# Editing a minibinder against ribosome-binding factor A

The target is bacterial ribosome-binding factor A.

Target sequence: MSQGSRRERVADLLRSELSELLTRTVKDPGLGFVTLTRVDLTADLQHARVYYTCIGDQQACQNSAKALERAAPFLRRQIGKRLHLKRIPELRFNFDESIGHHERIQELLDGLGLSAQANQATLNDDDAE

Starting binder sequence: SEEDELEMEAEDLMYRVYVRLGNEDLYERLQEYAEAAFRGEGLSKIIEGLEEAIEEIKEVDEELTEKLRRALRRAREARARQ

Structure prediction before any mutation:
């Protein structure tokens, strides 16, 4: 109970602090609209996977990914100093595909709207009875 | 600490120079200075980074240049006390 909970608390602290740094400090025009969703820490705290979403087309999201990659060493050093961590994890930014799955479900629902028109045609055939 | 605060401010200012100029080679050099300072070389590397950033930005952005010069003065004074 204790160690997993502590790692989760550190991960959430990293997410919160990184979010503030991205909003207030990283003035990179390529960054775009990015939201950090979660952080996965290794047990030894040497590596952190920072998951994010972005809003925009594919090019905007690619630009955001590049901006995050450029900023990663800077963000790591800032976090290390702000949080006074003895070990400061290397940062890897990963697009959060679980959020994209939600958008995929919306696209599927939109497709079913087109299928509803086909269902209407079927109902009209039933009227011929 | 004062040294940590100076390093964080200097790194922020150097990153702003990168954003203002868009010069990738300059960015890589400034990150090397910052990393060296972070790994233990301290204010001497921050001073080198601030000096280079000033030379690159002084004809482009007067306000950022003045912030960099203030940070440089503080870093030099802090190093002299070491």
């Amino acid at each position: 109970m204790s160690q997993g909970s502590r790692r989760e608390r550190v991960a959430d602290l990293l997410r919160s602090e990184l979010s503030e740094l991205l909003t207030r400090t990283v003035k990179d025009p390529g960054l775009g609209f990015v939201t950090l969703t979660r952080v996965d820490l290794t047990a030894d705290l040497q590596h952190a996977r920072v998951y994010y979403t972005c809003i925009g087309d594919q090019q905007a999201c690619q630009n955001s990914a590049k901006a995050l990659e450029r900023a990663a060493p800077f963000l790591r050093r800032q976090i290390g100093k702000r949080l006074h961590l003895k070990r400061i994890p290397e940062l890897r930014f990963n697009f959060d595909e679980s959020i994209g799955h939600h958008e995929r479900i919306q696209e599927l629902l939109d497709g079913l709207g087109l299928s509803a028109q086909a269902n209407q045609a079927t109902l009209n055939d039933d009227d011929a009875e | 600490s004062e040294e940590d605060e100076l390093e964080m401010e200097a790194e922020d200012l150097m990153y702003r120079v990168y954003v203002r100029l868009g010069n990738e080679d300059l960015y890589e050099r400034l990150q090397e200075y910052a990393e060296a300072a972070f790994r233990g070389e301290g204010l001497s590397k921050i001073i080198e980074g601030l000096e280079e950033a000033i030379e690159e930005i002084k004809e482009v952005d007067e306000e950022l240049t003045e912030k960099l010069r203030r940070a440089l003065r503080r870093a030099r004074e802090a190093r002299a006390r070491q």

Every structure here is modelled, and every gain, loss or tie is a computed estimate rather than a measurement.

## 1. E11R

With the starting binder as the reference, what does E11R do in its first helix?

The design underperforms in silico and has no reliable docked pose. In the reference, Glu11 rests against the target's Phe74 and Arg77 and forms a salt bridge with the arginine. Reversing the charge probably turns that attraction into repulsion.

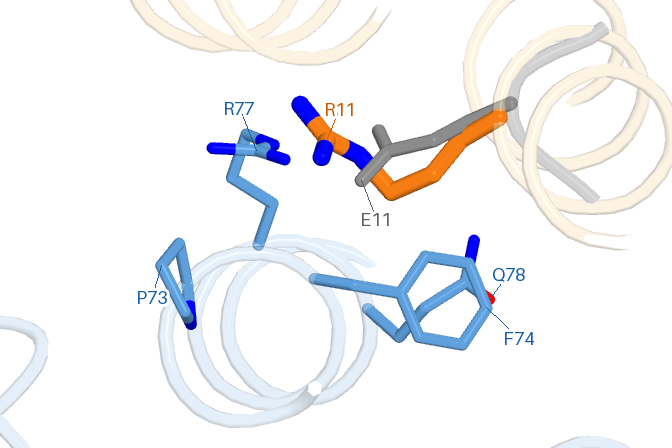
E11R overlaid on the reference pose, with the old side chain gray, the new one orange, and target residues Pro73, Phe74, Arg77 and Gln78 blue. Only one of the repeated predictions is pictured each time, with dashes for its possible hydrogen bonds; the text follows the consensus of the predictions, so the two can differ.

## 2. Y18R

How does Y18R, further along the first helix, compare?

It underperforms the reference in silico. Tyr18 lies against the target's Arg70 and hydrogen-bonds to it, whereas the edited binder cannot be placed with confidence. Exchanging an aromatic partner for a second positive charge plausibly suits Arg70 poorly.

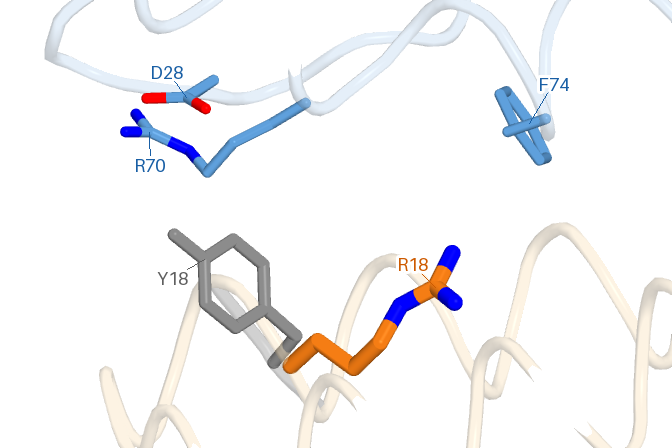
Y18R overlaid on the reference pose, near target Asp28, Arg70 and Phe74.

## 3. Q31N

What follows from Q31N, which shortens an amide side chain in the second helix?

This design outperforms the reference in silico and replaces it. Gln31 and Asn31 both hydrogen-bond to the target's Arg77, so the contacts alone do not explain the gain. The shorter side chain may give up less flexibility in making that bond.

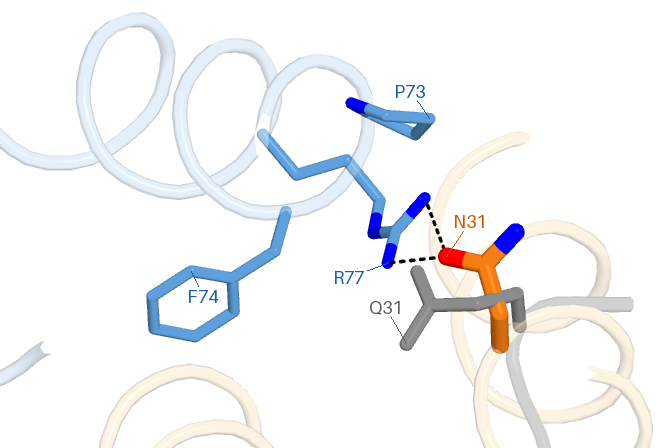
Q31N with target Pro73, Phe74 and Arg77.

## 4. E7M

How does the binder respond to E7M, early in the first helix?

In silico, it underperforms the Q31N reference. Glu7 lies along the target's Lys81 and forms a salt bridge with it, while Met7 only grazes the lysine. Methionine is long but uncharged, so the lost charge pairing is the likely cost.

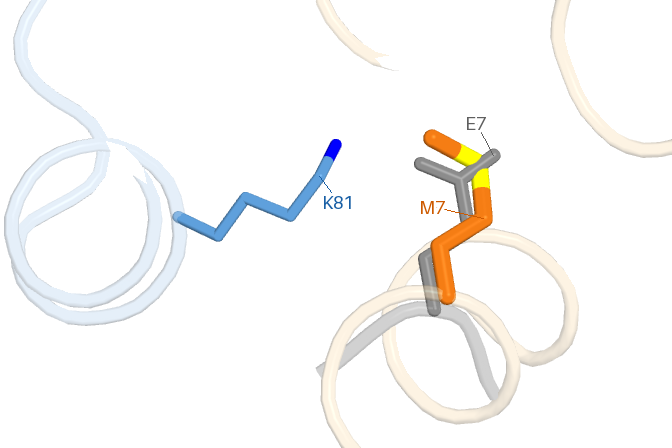
E7M beside target Lys81.

## 5. Y15L

What happens when Y15L puts an aliphatic side chain midway along the first helix?

The result underperforms in silico, with no dependable model of the complex. The reference's Tyr15 hydrogen-bonds to the target's Asp28 and touches Ala71. Leucine remains hydrophobic but lacks the ring and hydroxyl, which suggests that hydrophobicity alone is insufficient here.

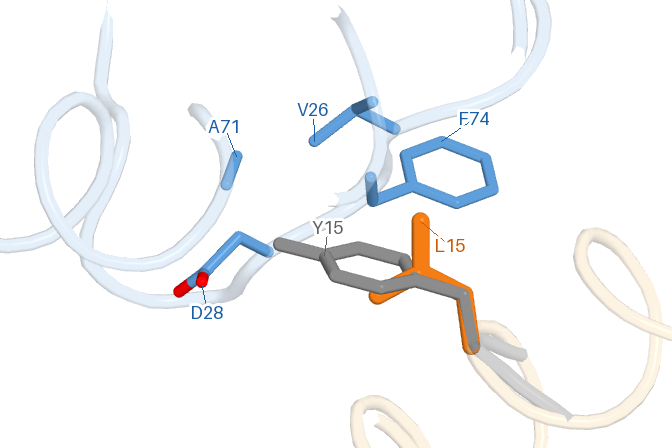
Y15L overlaid on the reference pose, among target Val26, Asp28, Ala71 and Phe74.

## 6. E35Q

What is the effect of E35Q, which turns an acid into an amide in the second helix?

The design underperforms in silico by a wide margin, and its placement becomes uncertain. Glu35 forms a salt bridge with the target's Arg77. Glutamine has nearly the same shape, so this particular reference appears to depend on the charge.

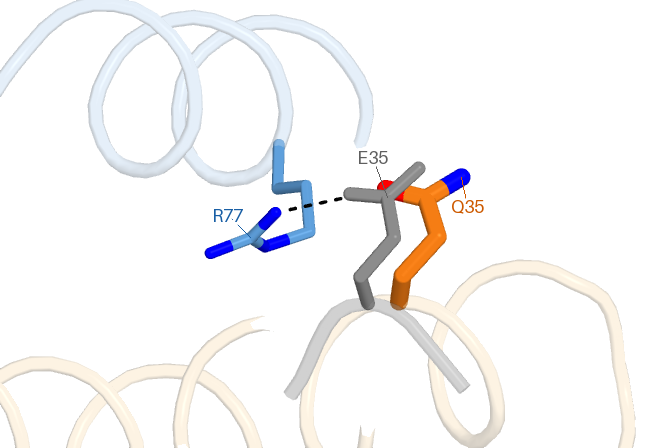
E35Q beside target Arg77.

## 7. N31W

How does N31W fare in the second helix?

It heavily underperforms the reference in silico. Asn31 hydrogen-bonds to the target's Arg77, but the tryptophan design yields no trustworthy pose. Tryptophan is bulky and lacks the side-chain oxygen with which asparagine or glutamine can accept a bond from arginine, and either difference could be responsible.

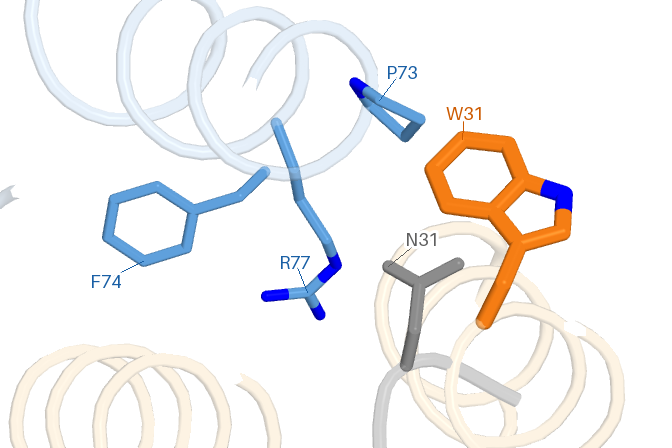
N31W with target Pro73, Phe74 and Arg77.

## 8. E11T

What does the small polar side chain introduced by E11T do in the first helix?

In silico, this design underperforms badly, and no convincing complex emerges. Glu11 contacts the target's Phe74 and pairs with Arg77. Threonine's neutral hydroxyl cannot form a salt bridge, so the position seems to need more than polarity.

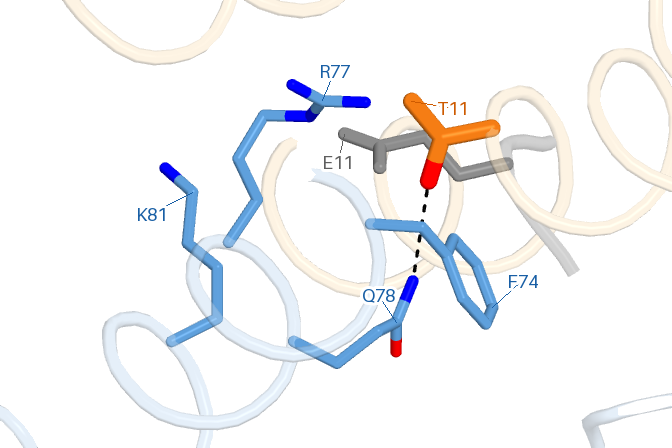
E11T among target Phe74, Arg77, Gln78 and Lys81.

## 9. M8D

Where does M8D, in the first helix, leave the binder?

It underperforms by a large margin in silico, with its pose unresolved. Met8 nestles against the target's Gln78 and Lys81, and a hydrogen bond involving backbone also links it to Gln78. Aspartate might seem a good match for a nearby lysine, but it probably cannot replace methionine's long nonpolar surface.

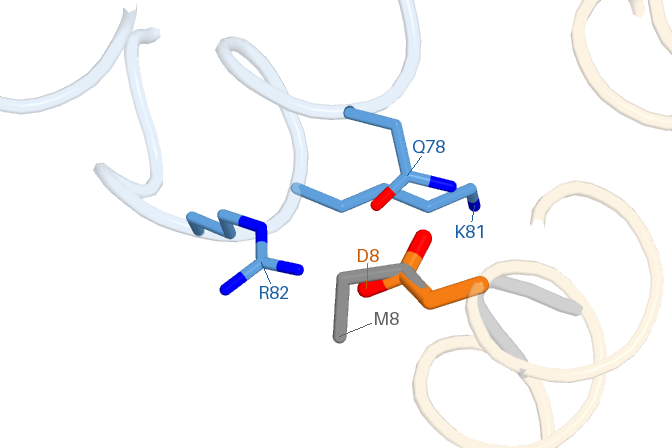
M8D overlaid on the reference pose, near target Gln78, Lys81 and Arg82.

## 10. D12T

What comes of D12T, one turn further along the first helix?

The design strongly outperforms the reference in silico and takes its place, carrying Q31N + D12T. Asp12 touches only the target's Thr25, whereas Thr12 also reaches Phe74. A neutral side chain with a methyl group probably suits that aromatic ring better than a carboxylate does. The gain comes even though the binder's Arg16 now sits close to the target's Lys27, a like charge.

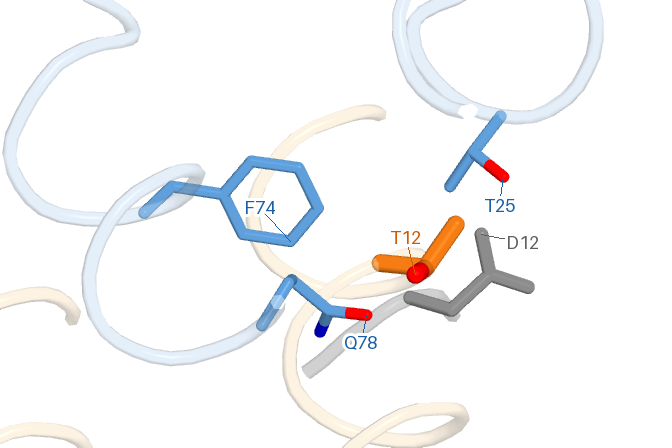
D12T with target Thr25, Phe74 and Gln78.

## 11. F38Q

How does F38Q, which makes a second-helix position polar, affect the design?

Against the new reference, it underperforms in silico. Phe38 spans the target's Arg77, Lys81 and Ile88, while Gln38 keeps only Arg77. The ring likely suits isoleucine and the aliphatic stems of the basic residues better than an amide does.

Other contacts shift too. The binder's Asp4 loses its salt bridge to target Lys81 while Glu11 gains one, and the binder's Tyr15 settles against target Val26 and Asp28. These additions apparently do not cover the losses.

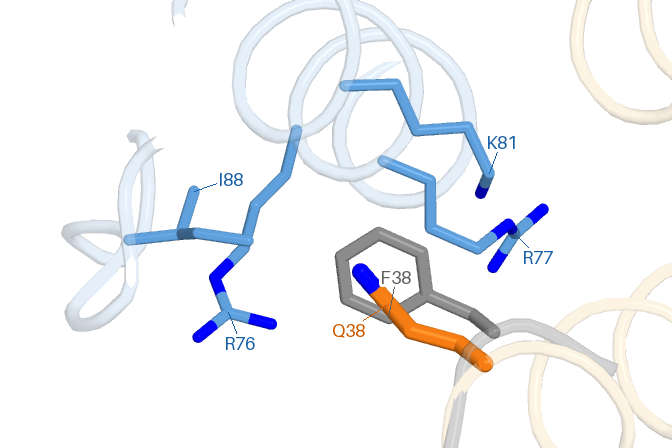
F38Q among target Arg76, Arg77, Lys81 and Ile88.

## 12. E11D

What changes when E11D shortens an acidic side chain in the first helix?

This design outperforms in silico, so the reference becomes Q31N + D12T + E11D. Like Glu11, Asp11 touches the target's Phe74 and forms a salt bridge with Arg77, though it no longer lies against the arginine. No added contact accounts for the improvement. Perhaps the shorter acid holds its charge in place with less freedom to lose.

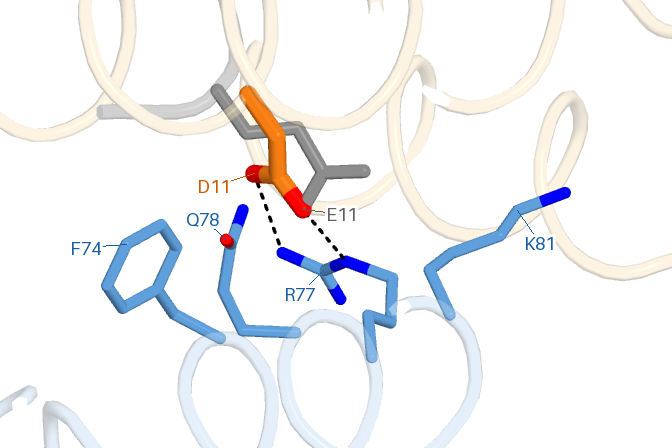
E11D among target Phe74, Arg77, Gln78 and Lys81.

## 13. D11L

How does D11L, a hydrophobic edit at the same position, compare?

It underperforms sharply in silico and cannot be docked reliably. Leucine might in principle preserve Asp11's contact with the target's Phe74, but it cannot pair with Arg77. The result suggests that nonpolar contact is no substitute for that salt bridge.

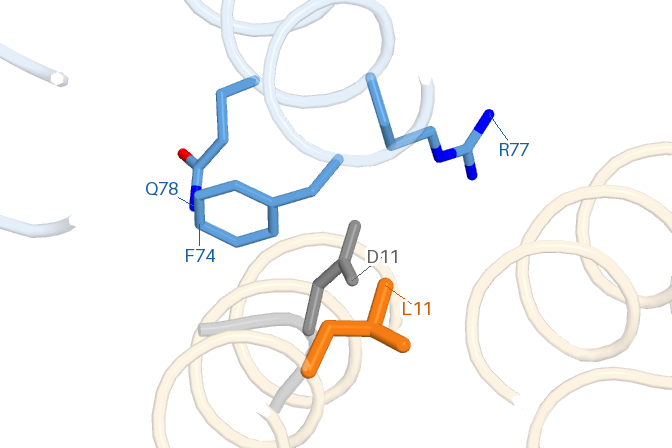
D11L with target Phe74, Arg77 and Gln78.

## 14. D11A

What happens when D11A trims that side chain to a methyl group?

In silico, the design greatly underperforms the reference, leaving no credible pose. Alanine favors helices and is unlikely to crowd the target's Phe74 or Arg77, both of which Asp11 contacts. The missing carboxylate is therefore a likelier explanation than a clash.

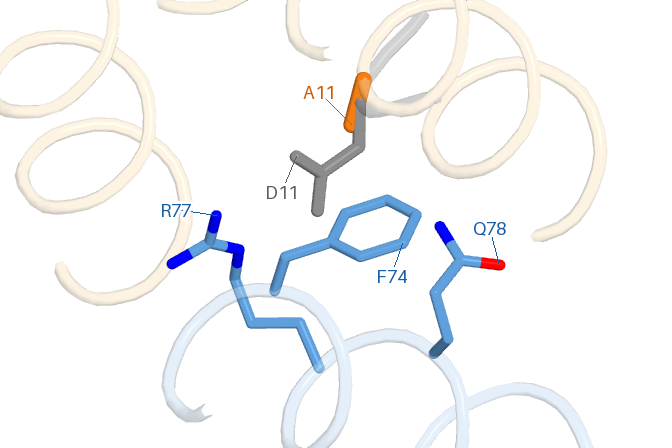
D11A overlaid on the reference pose, near target Phe74, Arg77 and Gln78.

## 15. E35Q

What does E35Q do in the second helix now that the reference carries Q31N + D12T + E11D?

It roughly ties in silico, and the reference stays unchanged. Glu35's salt bridge to the target's Arg77 becomes a hydrogen bond from Gln35. The same edit is very costly in design 6, so D12T and E11D may have made the interface less dependent on this charge. The comparison does not separate their contributions.

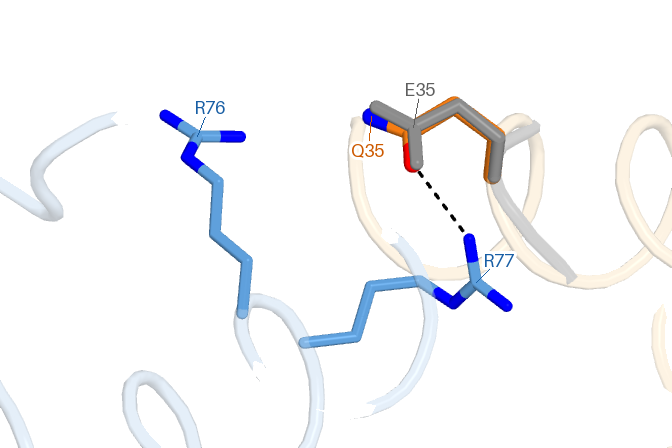
E35Q beside target Arg76 and Arg77.

## 16. Y15D

How does the binder take Y15D, an acidic edit in the first helix?

It underperforms severely in silico, and its position on the target is uncertain. In this reference, Tyr15 rests on the target's Ala71 and Phe74. Aspartate would remove that broad contact and might be repelled by target Asp28. Together with Y15L, this points to a preference for tyrosine's large ring.

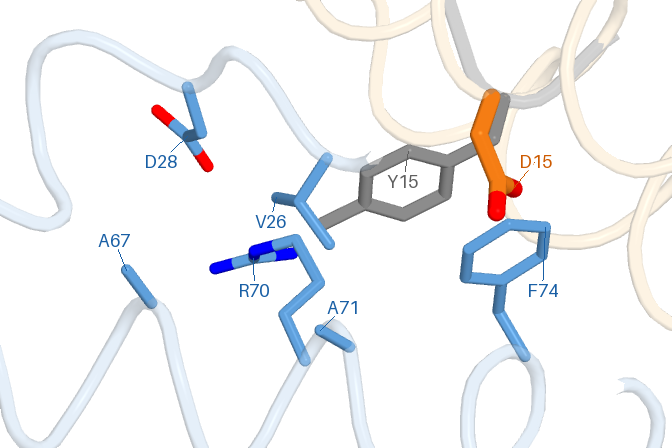
Y15D overlaid on the reference pose, among target Val26, Asp28, Ala67, Arg70, Ala71 and Phe74.

## 17. V19I

What difference does V19I make late in the first helix?

The two designs perform about equally in silico, so Val19 is kept. Valine and isoleucine both touch Asp28 in a target loop. The extra carbon finds no new partner, which may explain the tie.

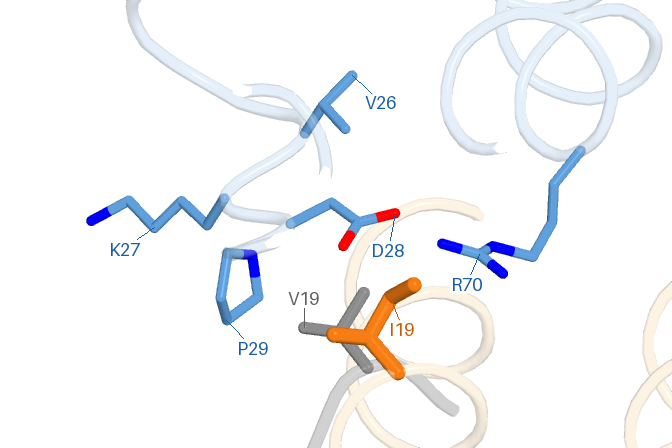
V19I near target Val26, Lys27, Asp28, Pro29 and Arg70.

## 18. D11Y

What results from D11Y, which brings an aromatic ring into the first helix?

The design markedly underperforms in silico, with no well-supported complex. Tyrosine could in principle stack with the target's Phe74 or Arg77, but it gives up Asp11's salt bridge to the arginine. As with the other non-acidic residues tried here, the absent negative charge is the likely cause.

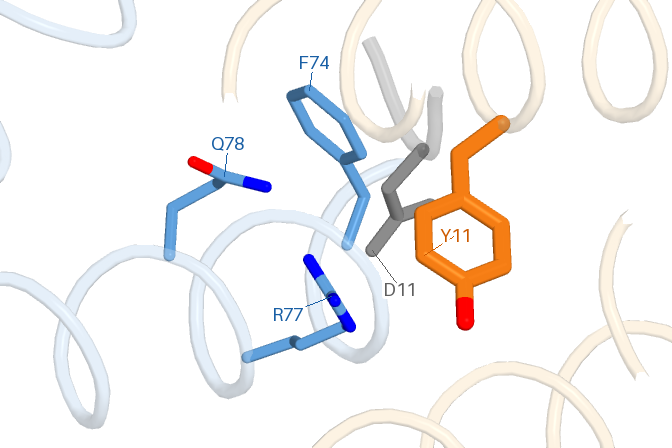
D11Y with target Phe74, Arg77 and Gln78.

## What this target wants from a binder

The best overall is design 12, Q31N + D12T + E11D, which far outperforms the starting binder in silico and has a confidently predicted interface.

Final binder sequence: SEEDELEMEADTLMYRVYVRLGNEDLYERLNEYAEAAFRGEGLSKIIEGLEEAIEEIKEVDEELTEKLRRALRRAREARARQ

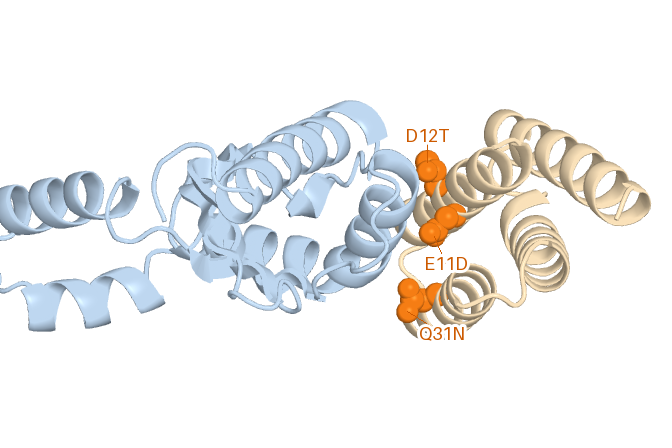
The final complex, with the target pale blue, the binder pale orange, and the side chains changed by Q31N + D12T + E11D as orange spheres.

The predictions favor surrounding the target's Arg77 with acids and hydrogen-bond acceptors. Binder position 11 needs a negative charge, preferably aspartate. Position 31 favors a compact amide, and position 35 takes glutamate, with glutamine tolerated only in the later reference. The binder's Glu7 pairs with target Lys81, as does Asp4, which is never edited.

The models also favor close packing around those charges. In the binder, Met8 covers target Gln78 and Lys81, Tyr15 covers Ala71 and Phe74, and Phe38 covers Arg77, Lys81 and Ile88. Position 12 prefers small, neutral threonine, which meets target Thr25 and Phe74 and, in the final model, hydrogen-bonds to Gln78. Position 19 accepts valine or isoleucine. Target Arg70 is held in that model by the binder's Glu24 and Tyr27, both untested, rather than by Tyr18.

The predictions disfavor arginine at binder positions 11 and 18, neutral replacements at 11, methionine at 7, tryptophan at 31, leucine at 15 and glutamine at 38. Although this face of the target is rich in positive charge, acids are not favored everywhere: aspartate at 8, 12 or 15 does worse than a neutral side chain that packs well.